Redesigning a nanobody against an archaeal RelE/ParE family toxin

The target is an archaeal toxin of the RelE/ParE family, from a type II toxin-antitoxin system. The site on it consists mostly of helices, with a neighbouring strand, and the binder is a nanobody of 123 residues.

Target sequence, possibly a single domain of the protein: MYAAAFDENWPVHFNRLDNELKERVAKKIAKILEQPFKRHLKRGANYFVDEVGQHRIAYRVFETPKQARFYFVGTHKEYERWYRQFF

Starting nanobody: EVQLVESGGGLVQPGGSLRLSCAASGFNFGVYAMSWVRQAPGKGLEWVATIDFFGSKTDYVDSVKGRFTISRDNAKKSLYLQMNSLRAEDTAVYYCAASLNMFTRDIGDFQYRGQGTLVTVSS

This is the structural model for those sequences.
Amino acid sequence: MYAAAFDENWPVHFNRLDNELKERVAKKIAKILEQPFKRHLKRGANYFVDEVGQHRIAYRVFETPKQARFYFVGTHKEYERWYRQFF
Amino acid sequence: EVQLVESGGGLVQPGGSLRLSCAASGFNFGVYAMSWVRQAPGKGLEWVATIDFFGSKTDYVDSVKGRFTISRDNAKKSLYLQMNSLRAEDTAVYYCAASLNMFTRDIGDFQYRGQGTLVTVSS
Repeated sequence: MYAAAFDENWPVHFNRLDNELKERVAKKIAKILEQPFKRHLKRGANYFVDEVGQHRIAYRVFETPKQARFYFVGTHKEYERWYRQFF
Repeated sequence: EVQLVESGGGLVQPGGSLRLSCAASGFNFGVYAMSWVRQAPGKGLEWVATIDFFGSKTDYVDSVKGRFTISRDNAKKSLYLQMNSLRAEDTAVYYCAASLNMFTRDIGDFQYRGQGTLVTVSS
């Protein structure tokens, strides 16, 4: 079981979601922690990405200690804008 | 029907300890951040502590750090507050509160709040 960790900016992205989506994202995080490598990592990507409807969750996985660190959640368009900040 | 039921309050001497419990039902407890808030006599609500839905991160108001410990058991749908080294200024009604927002100290972000349990710290 991987532990959850949250980037300092994660609450800014998460807390603005509507309540239904917050609940769905929280449930998805629980599933990610059980099997964080069930999602594929695209070649050259810095983040694992999972989906809840039109929303994307970006996270990284660490083994020492075992944790998944969550960085971003937002719509597909918001994710692309966020990700481009690193390139 | 959403219910949050607090218990474990009572009269205790300064320096004593109490453990508060909150039993939750009627909502998906495991996806809510849970908090304790309190209301001293004649005062407004004050945020005391928060624990995220995985129990991985906790936060406390400065006046209780090192003395109070928040914890949760998602299998039992229960929230706890261990209160040690109690002081007269800890006298208040303590409420269990739930929010889908993570790491909020804002009373206005709580979707659900219980009826409270009274803690009196007096000689």

Residues are numbered sequentially along each chain, not by an antibody scheme, and CDR1, CDR2 and CDR3 are the nanobody's binding loops. All structures and binding changes here are computed predictions rather than experimental observations. Each trial modifies the current lead, meaning the best design so far, and is compared with it.

Trial 1 changes the binder's Val31 to Ser, Lys57 to Ser and Asn101 to Leu. Val31 in CDR1 rests against target Glu23 and Ala26, Lys57 in CDR2 has no lasting contact, and Asn101 in CDR3 touches target Asn15 and hydrogen bonds to Lys22. What follows is impaired predicted binding. The variant cannot be placed reliably on the target, and the three effects cannot be separated.

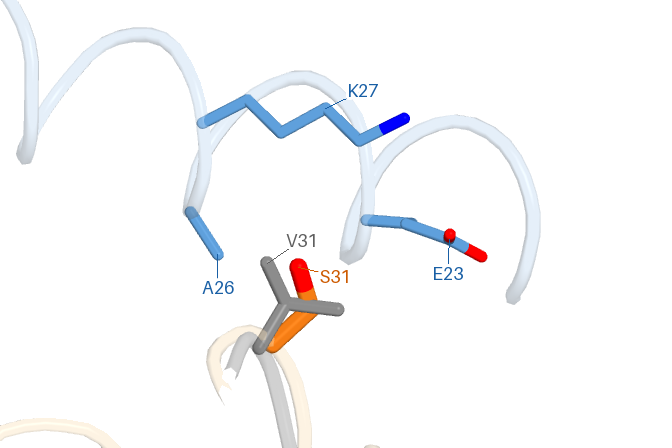
Binder Val31 to Ser beside target Glu23, Ala26 and Lys27, with the old side chain gray, the new one orange and target residues blue. Throughout, dashed lines are the polar contacts of just the one model drawn; the text follows the consensus of the predictions, so the two can differ.

Trial 2 combines Val31 to Ser and Asn101 to Leu with Asn28 to Asp, at a CDR1 position that only grazes target Lys27. The model returns far poorer binding, so the starting design stays. No dependable pose emerges. Suspicion falls on the two substitutions shared with trial 1, though neither is isolated.

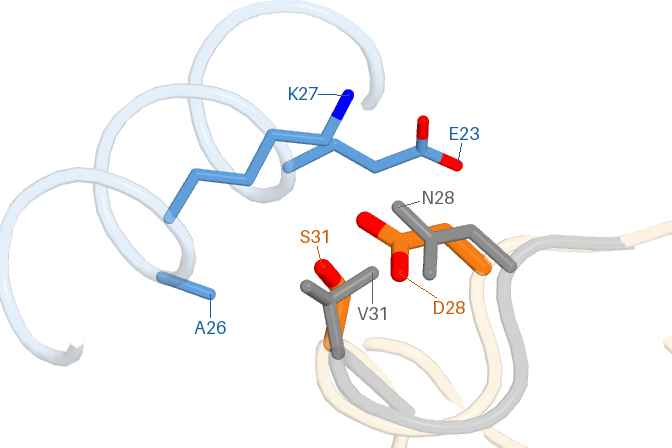
Binder Val31 to Ser and Asn28 to Asp, with target Glu23, Ala26 and Lys27.

Trial 3 takes Phe53 to Tyr, Phe54 to Val and Asn101 to Gly. In CDR2, Phe53 touches target Ala26, while Phe54 lies against target Ala4, Phe6, Ile29, Ala30 and Leu33. This set is predicted to fall far short of the current lead. Its placement is uncertain, but valine may be too small to cover that hydrophobic patch, and glycine may loosen CDR3.

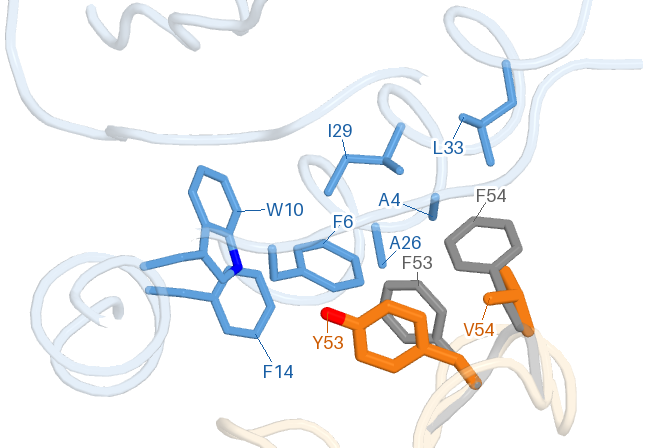
Binder Phe54 to Val and Phe53 to Tyr, overlaid on the earlier pose, with target residues including Phe6, Ala26, Ile29 and Leu33.

Trial 4 changes only Leu100 to Tyr. This CDR3 leucine nestles against target Asn19, Lys22 and Glu23. The substitution weakens modelled binding and leaves no clear pose. Although these target residues are polar, lysine and glutamate have hydrocarbon stems, which may fit leucine better than a rigid ring.

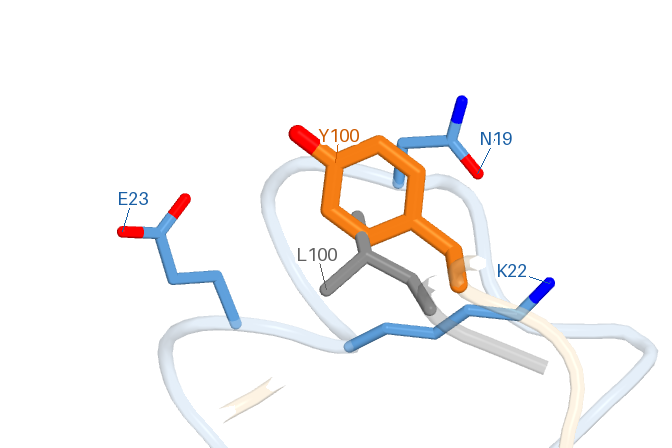
Binder Leu100 to Tyr, with target Asn19, Lys22 and Glu23.

Trial 5 tries Asn28 to Asp, Phe53 to Pro and Asn101 to Leu. On the target, the first of the old residues brushes Lys27, the second meets Ala26, and the third meets Asn15 and Lys22. Predicted binding rises, and this variant becomes the current lead.

Asp28 now forms a salt bridge with target Lys27. Pro53 makes no stable contact, but neighbouring Phe54 picks up target Ala26. Leu101 still touches target Asn15 while giving up the hydrogen bond, and binder Met102 loses contact with target Trp10. The new charge pair plausibly helps, although no single substitution can take the credit. Two of these substitutions also appear in trial 2, suggesting that Ser31 is harmful there, that Pro53 is helpful here, or both.

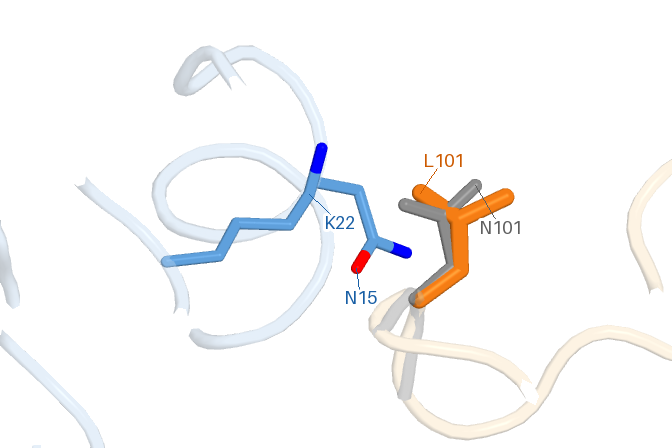
Binder Asn101 to Leu, with target Asn15 and Lys22.

Trial 6 changes Leu100 to Asp, again facing target Asn19, Lys22 and Glu23. A large predicted impairment follows, with no trustworthy pose. Aspartate offers little nonpolar surface, and its charge may be repelled by Glu23 despite the nearby lysine.

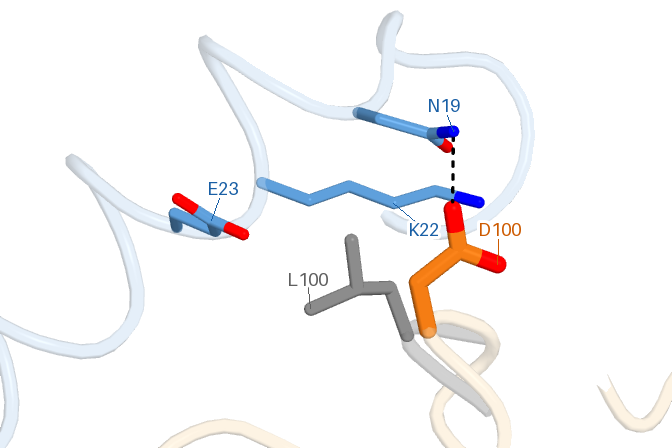
Binder Leu100 to Asp, with target Asn19, Lys22 and Glu23.

Trial 7 takes Leu100 to Gln, placing a neutral amide by the same three target residues. The model reports much weaker binding and cannot settle on a pose. Since glutamine is uncharged, repulsion alone cannot explain this position's sensitivity, and lost hydrophobic contact is a likely contributor.

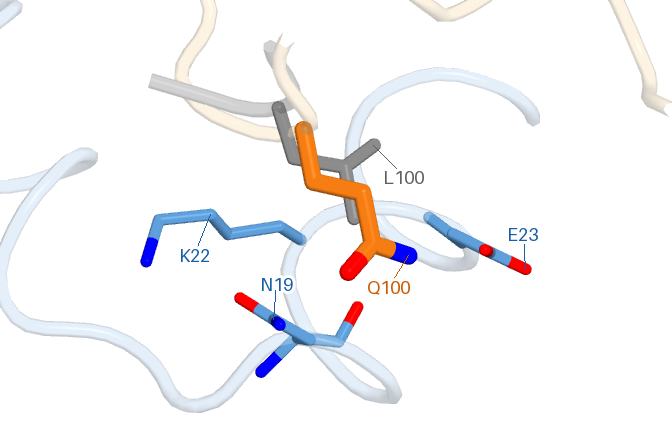
Binder Leu100 to Gln, overlaid on the earlier pose, with target Asn19, Lys22 and Glu23.

Trial 8 repeats Leu100 to Tyr in the newer background, where the leucine has the same partners. The variant is computed to underperform the current lead by a wide margin. Its position is again unresolved, so the substitutions from trial 5 apparently do nothing to accommodate the ring.

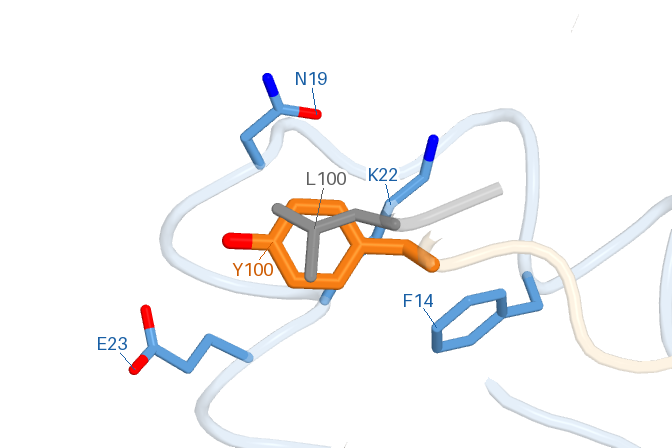
Binder Leu100 to Tyr, with target Phe14, Asn19, Lys22 and Glu23.

Trial 9 changes Lys57 to Ser alone, at a CDR2 position with no persistent target contact. This strengthens predicted binding and is carried forward. Serine makes no steady contact either, so the contacts do not explain the gain. Of the substitutions in trial 1, only Val31 to Ser has not appeared in an improved design, which adds to the suspicion against it.

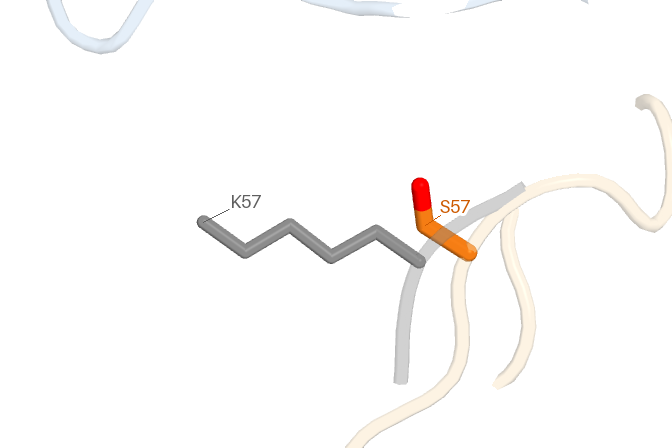
Binder Lys57 to Ser, with no target residue close enough to be drawn.

Trial 10 tries Leu100 to Trp, bringing the largest side chain to the spot beside target Asn19, Lys22 and Glu23. Modelled binding drops sharply, and no reliable complex results. Hydrophobicity alone seems insufficient. Taken together, the variants here suggest a need for both nonpolar character and leucine's moderate size.

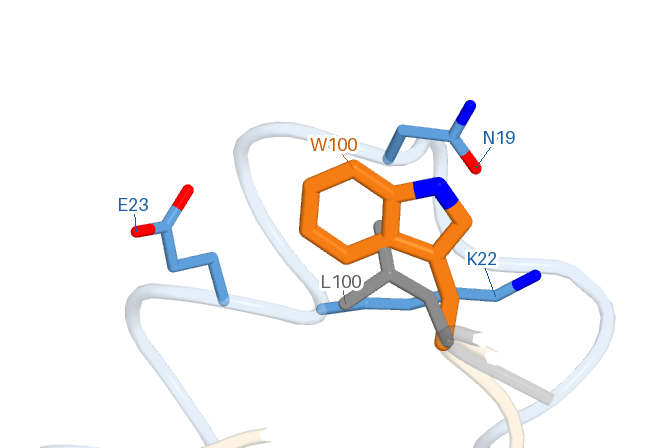
Binder Leu100 to Trp, with target Asn19, Lys22 and Glu23.

Trial 11 changes Asp28 to Ser, Phe54 to Gly and Met102 to Phe. Asp28 holds the salt bridge and Phe54 covers the hydrophobic patch. Met102 in CDR3 lies against target Phe6 and Phe14, with a backbone hydrogen bond to Asn15. The predicted result is severe impairment, without a credible pose. Removing both the charge pair and the Phe54 ring probably costs a great deal, and the effect of Phe102 cannot be read separately.

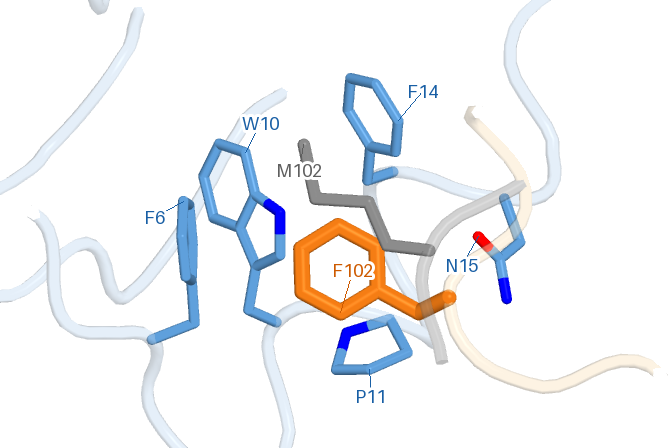
Binder Met102 to Phe, with target Phe6, Trp10, Pro11, Phe14 and Asn15.

Trial 12 takes Leu101 to Val, shortening the CDR3 side chain that touches target Asn15. The model gives improved binding, and the valine joins the current lead. It touches the same residue, so the contacts offer no explanation. A compact, beta-branched side chain may simply suit the loop's shape better.

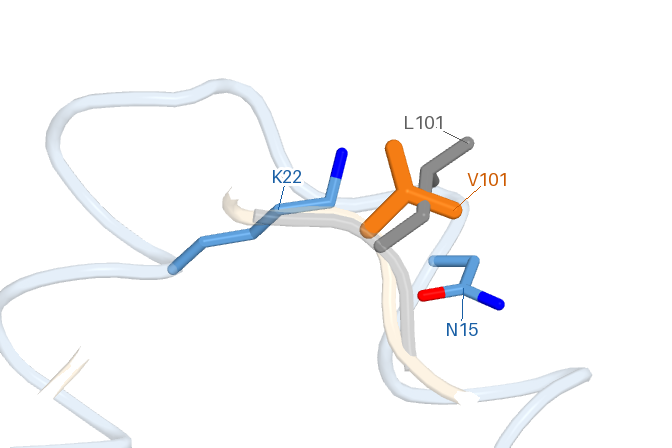
Binder Leu101 to Val, with target Asn15 and Lys22.

Trial 13 changes Phe103 to Tyr, adding a hydroxyl to a CDR3 ring that leans on target Phe6 and Pro11. The variant is predicted to trail the current lead. Tyr103 keeps the contact with Pro11 but loses Phe6, perhaps because the hydroxyl is poorly suited to that nonpolar surface and shifts the ring.

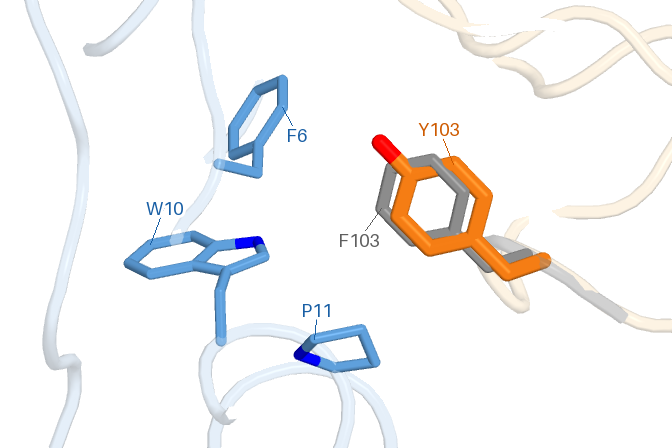
Binder Phe103 to Tyr, with target Phe6, Trp10 and Pro11.

Trial 14 combines Asp28 to Gln, Leu100 to Asp and Val101 to Thr. The old residues supply, respectively, the salt bridge to target Lys27, the packing around target Lys22 and the contact with target Asn15. The set greatly weakens computed binding, leaving the pose in doubt. Asp100 could account for this, given trial 6, so little is learned about the other two.

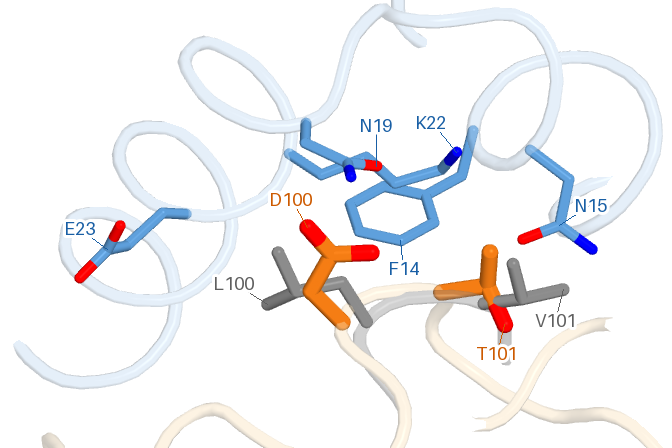
Binder Leu100 to Asp and Val101 to Thr, overlaid on the earlier pose, with target Phe14, Asn15, Asn19, Lys22 and Glu23.

Trial 15 tries Asp52 to Val, at a CDR2 position in only glancing contact with target Phe6. Predicted binding falls steeply. Val52 has no sustained target contact, and binder Ser56 loses its packing against target Ala4, although Asp28 gains packing against target Lys27. These small shifts hardly explain so large a loss. Asp52 may help shape the loop that presents Phe54 and Ser56.

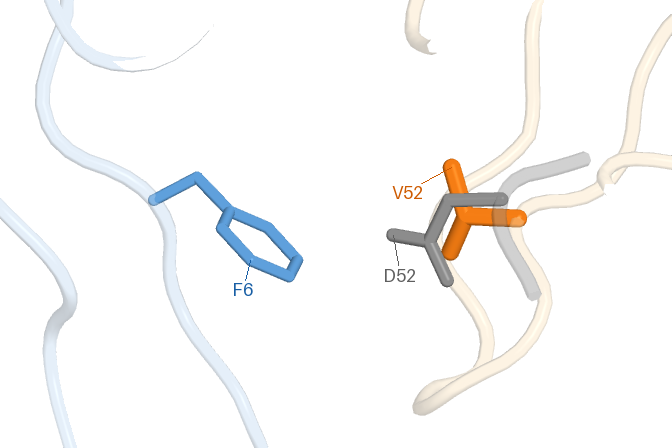
Binder Asp52 to Val, with target Phe6.

Trial 16 changes Met102 to His. In the current lead, the methionine touches target Phe6, Phe14 and, once again, Trp10. The predicted consequence is impaired binding, so methionine stays. His102 keeps the Phe14 contact and the backbone hydrogen bond to target Asn15, but loses Phe6 and trades packing on Trp10 for a hydrogen bond. That bond apparently does not repay the loss of a flexible, nonpolar chain among aromatic rings.

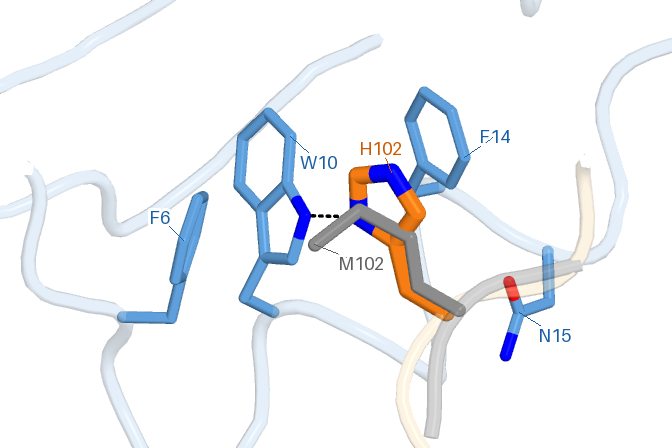
Binder Met102 to His, with target Phe6, Trp10, Phe14 and Asn15.

The best design overall is the one from trial 12, carrying Asn28 to Asp, Phe53 to Pro, Lys57 to Ser and Asn101 to Val, the last by way of leucine. It is predicted to bind far better than the starting nanobody, and its interface is modelled with confidence.

Final nanobody: EVQLVESGGGLVQPGGSLRLSCAASGFDFGVYAMSWVRQAPGKGLEWVATIDPFGSSTDYVDSVKGRFTISRDNAKKSLYLQMNSLRAEDTAVYYCAASLVMFTRDIGDFQYRGQGTLVTVSS

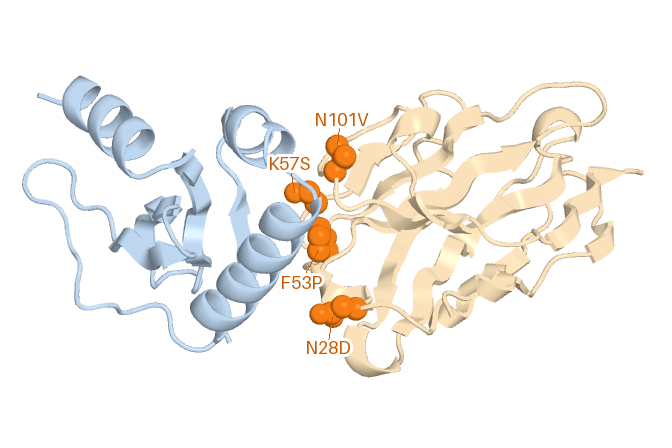
The whole final complex, with the target pale blue, the binder pale orange and side chains that differ from the start as orange spheres.

Against this target, the predictions favor a largely hydrophobic interface with a complementary charge. In CDR2, they favor a broad nonpolar ring, Phe54, over target Ala4, Phe6, Ala26, Ile29, Ala30 and Leu33, with small Ser56 beside Ala4. In CDR3, they favor medium-sized aliphatic Leu100 against target Asn19, Lys22 and Glu23, compact Val101 by target Asn15, flexible Met102 among target Phe6, Trp10 and Phe14, and Phe103 on target Phe6 and Pro11. In CDR1, acidic Asp28 pairs with target Lys27, while Val31 covers target Glu23, Ala26 and Lys27. The evidence for binder positions 28, 31, 53 and 54 comes only from combined substitutions and is less certain.

The predictions also favor Asp52 and Ser57, although they make little or no contact. They disfavor polar, acidic or bulky aromatic replacements for Leu100, histidine at 102, tyrosine at 103 and valine at 52, and probably serine at 31 or a much smaller side chain at 54.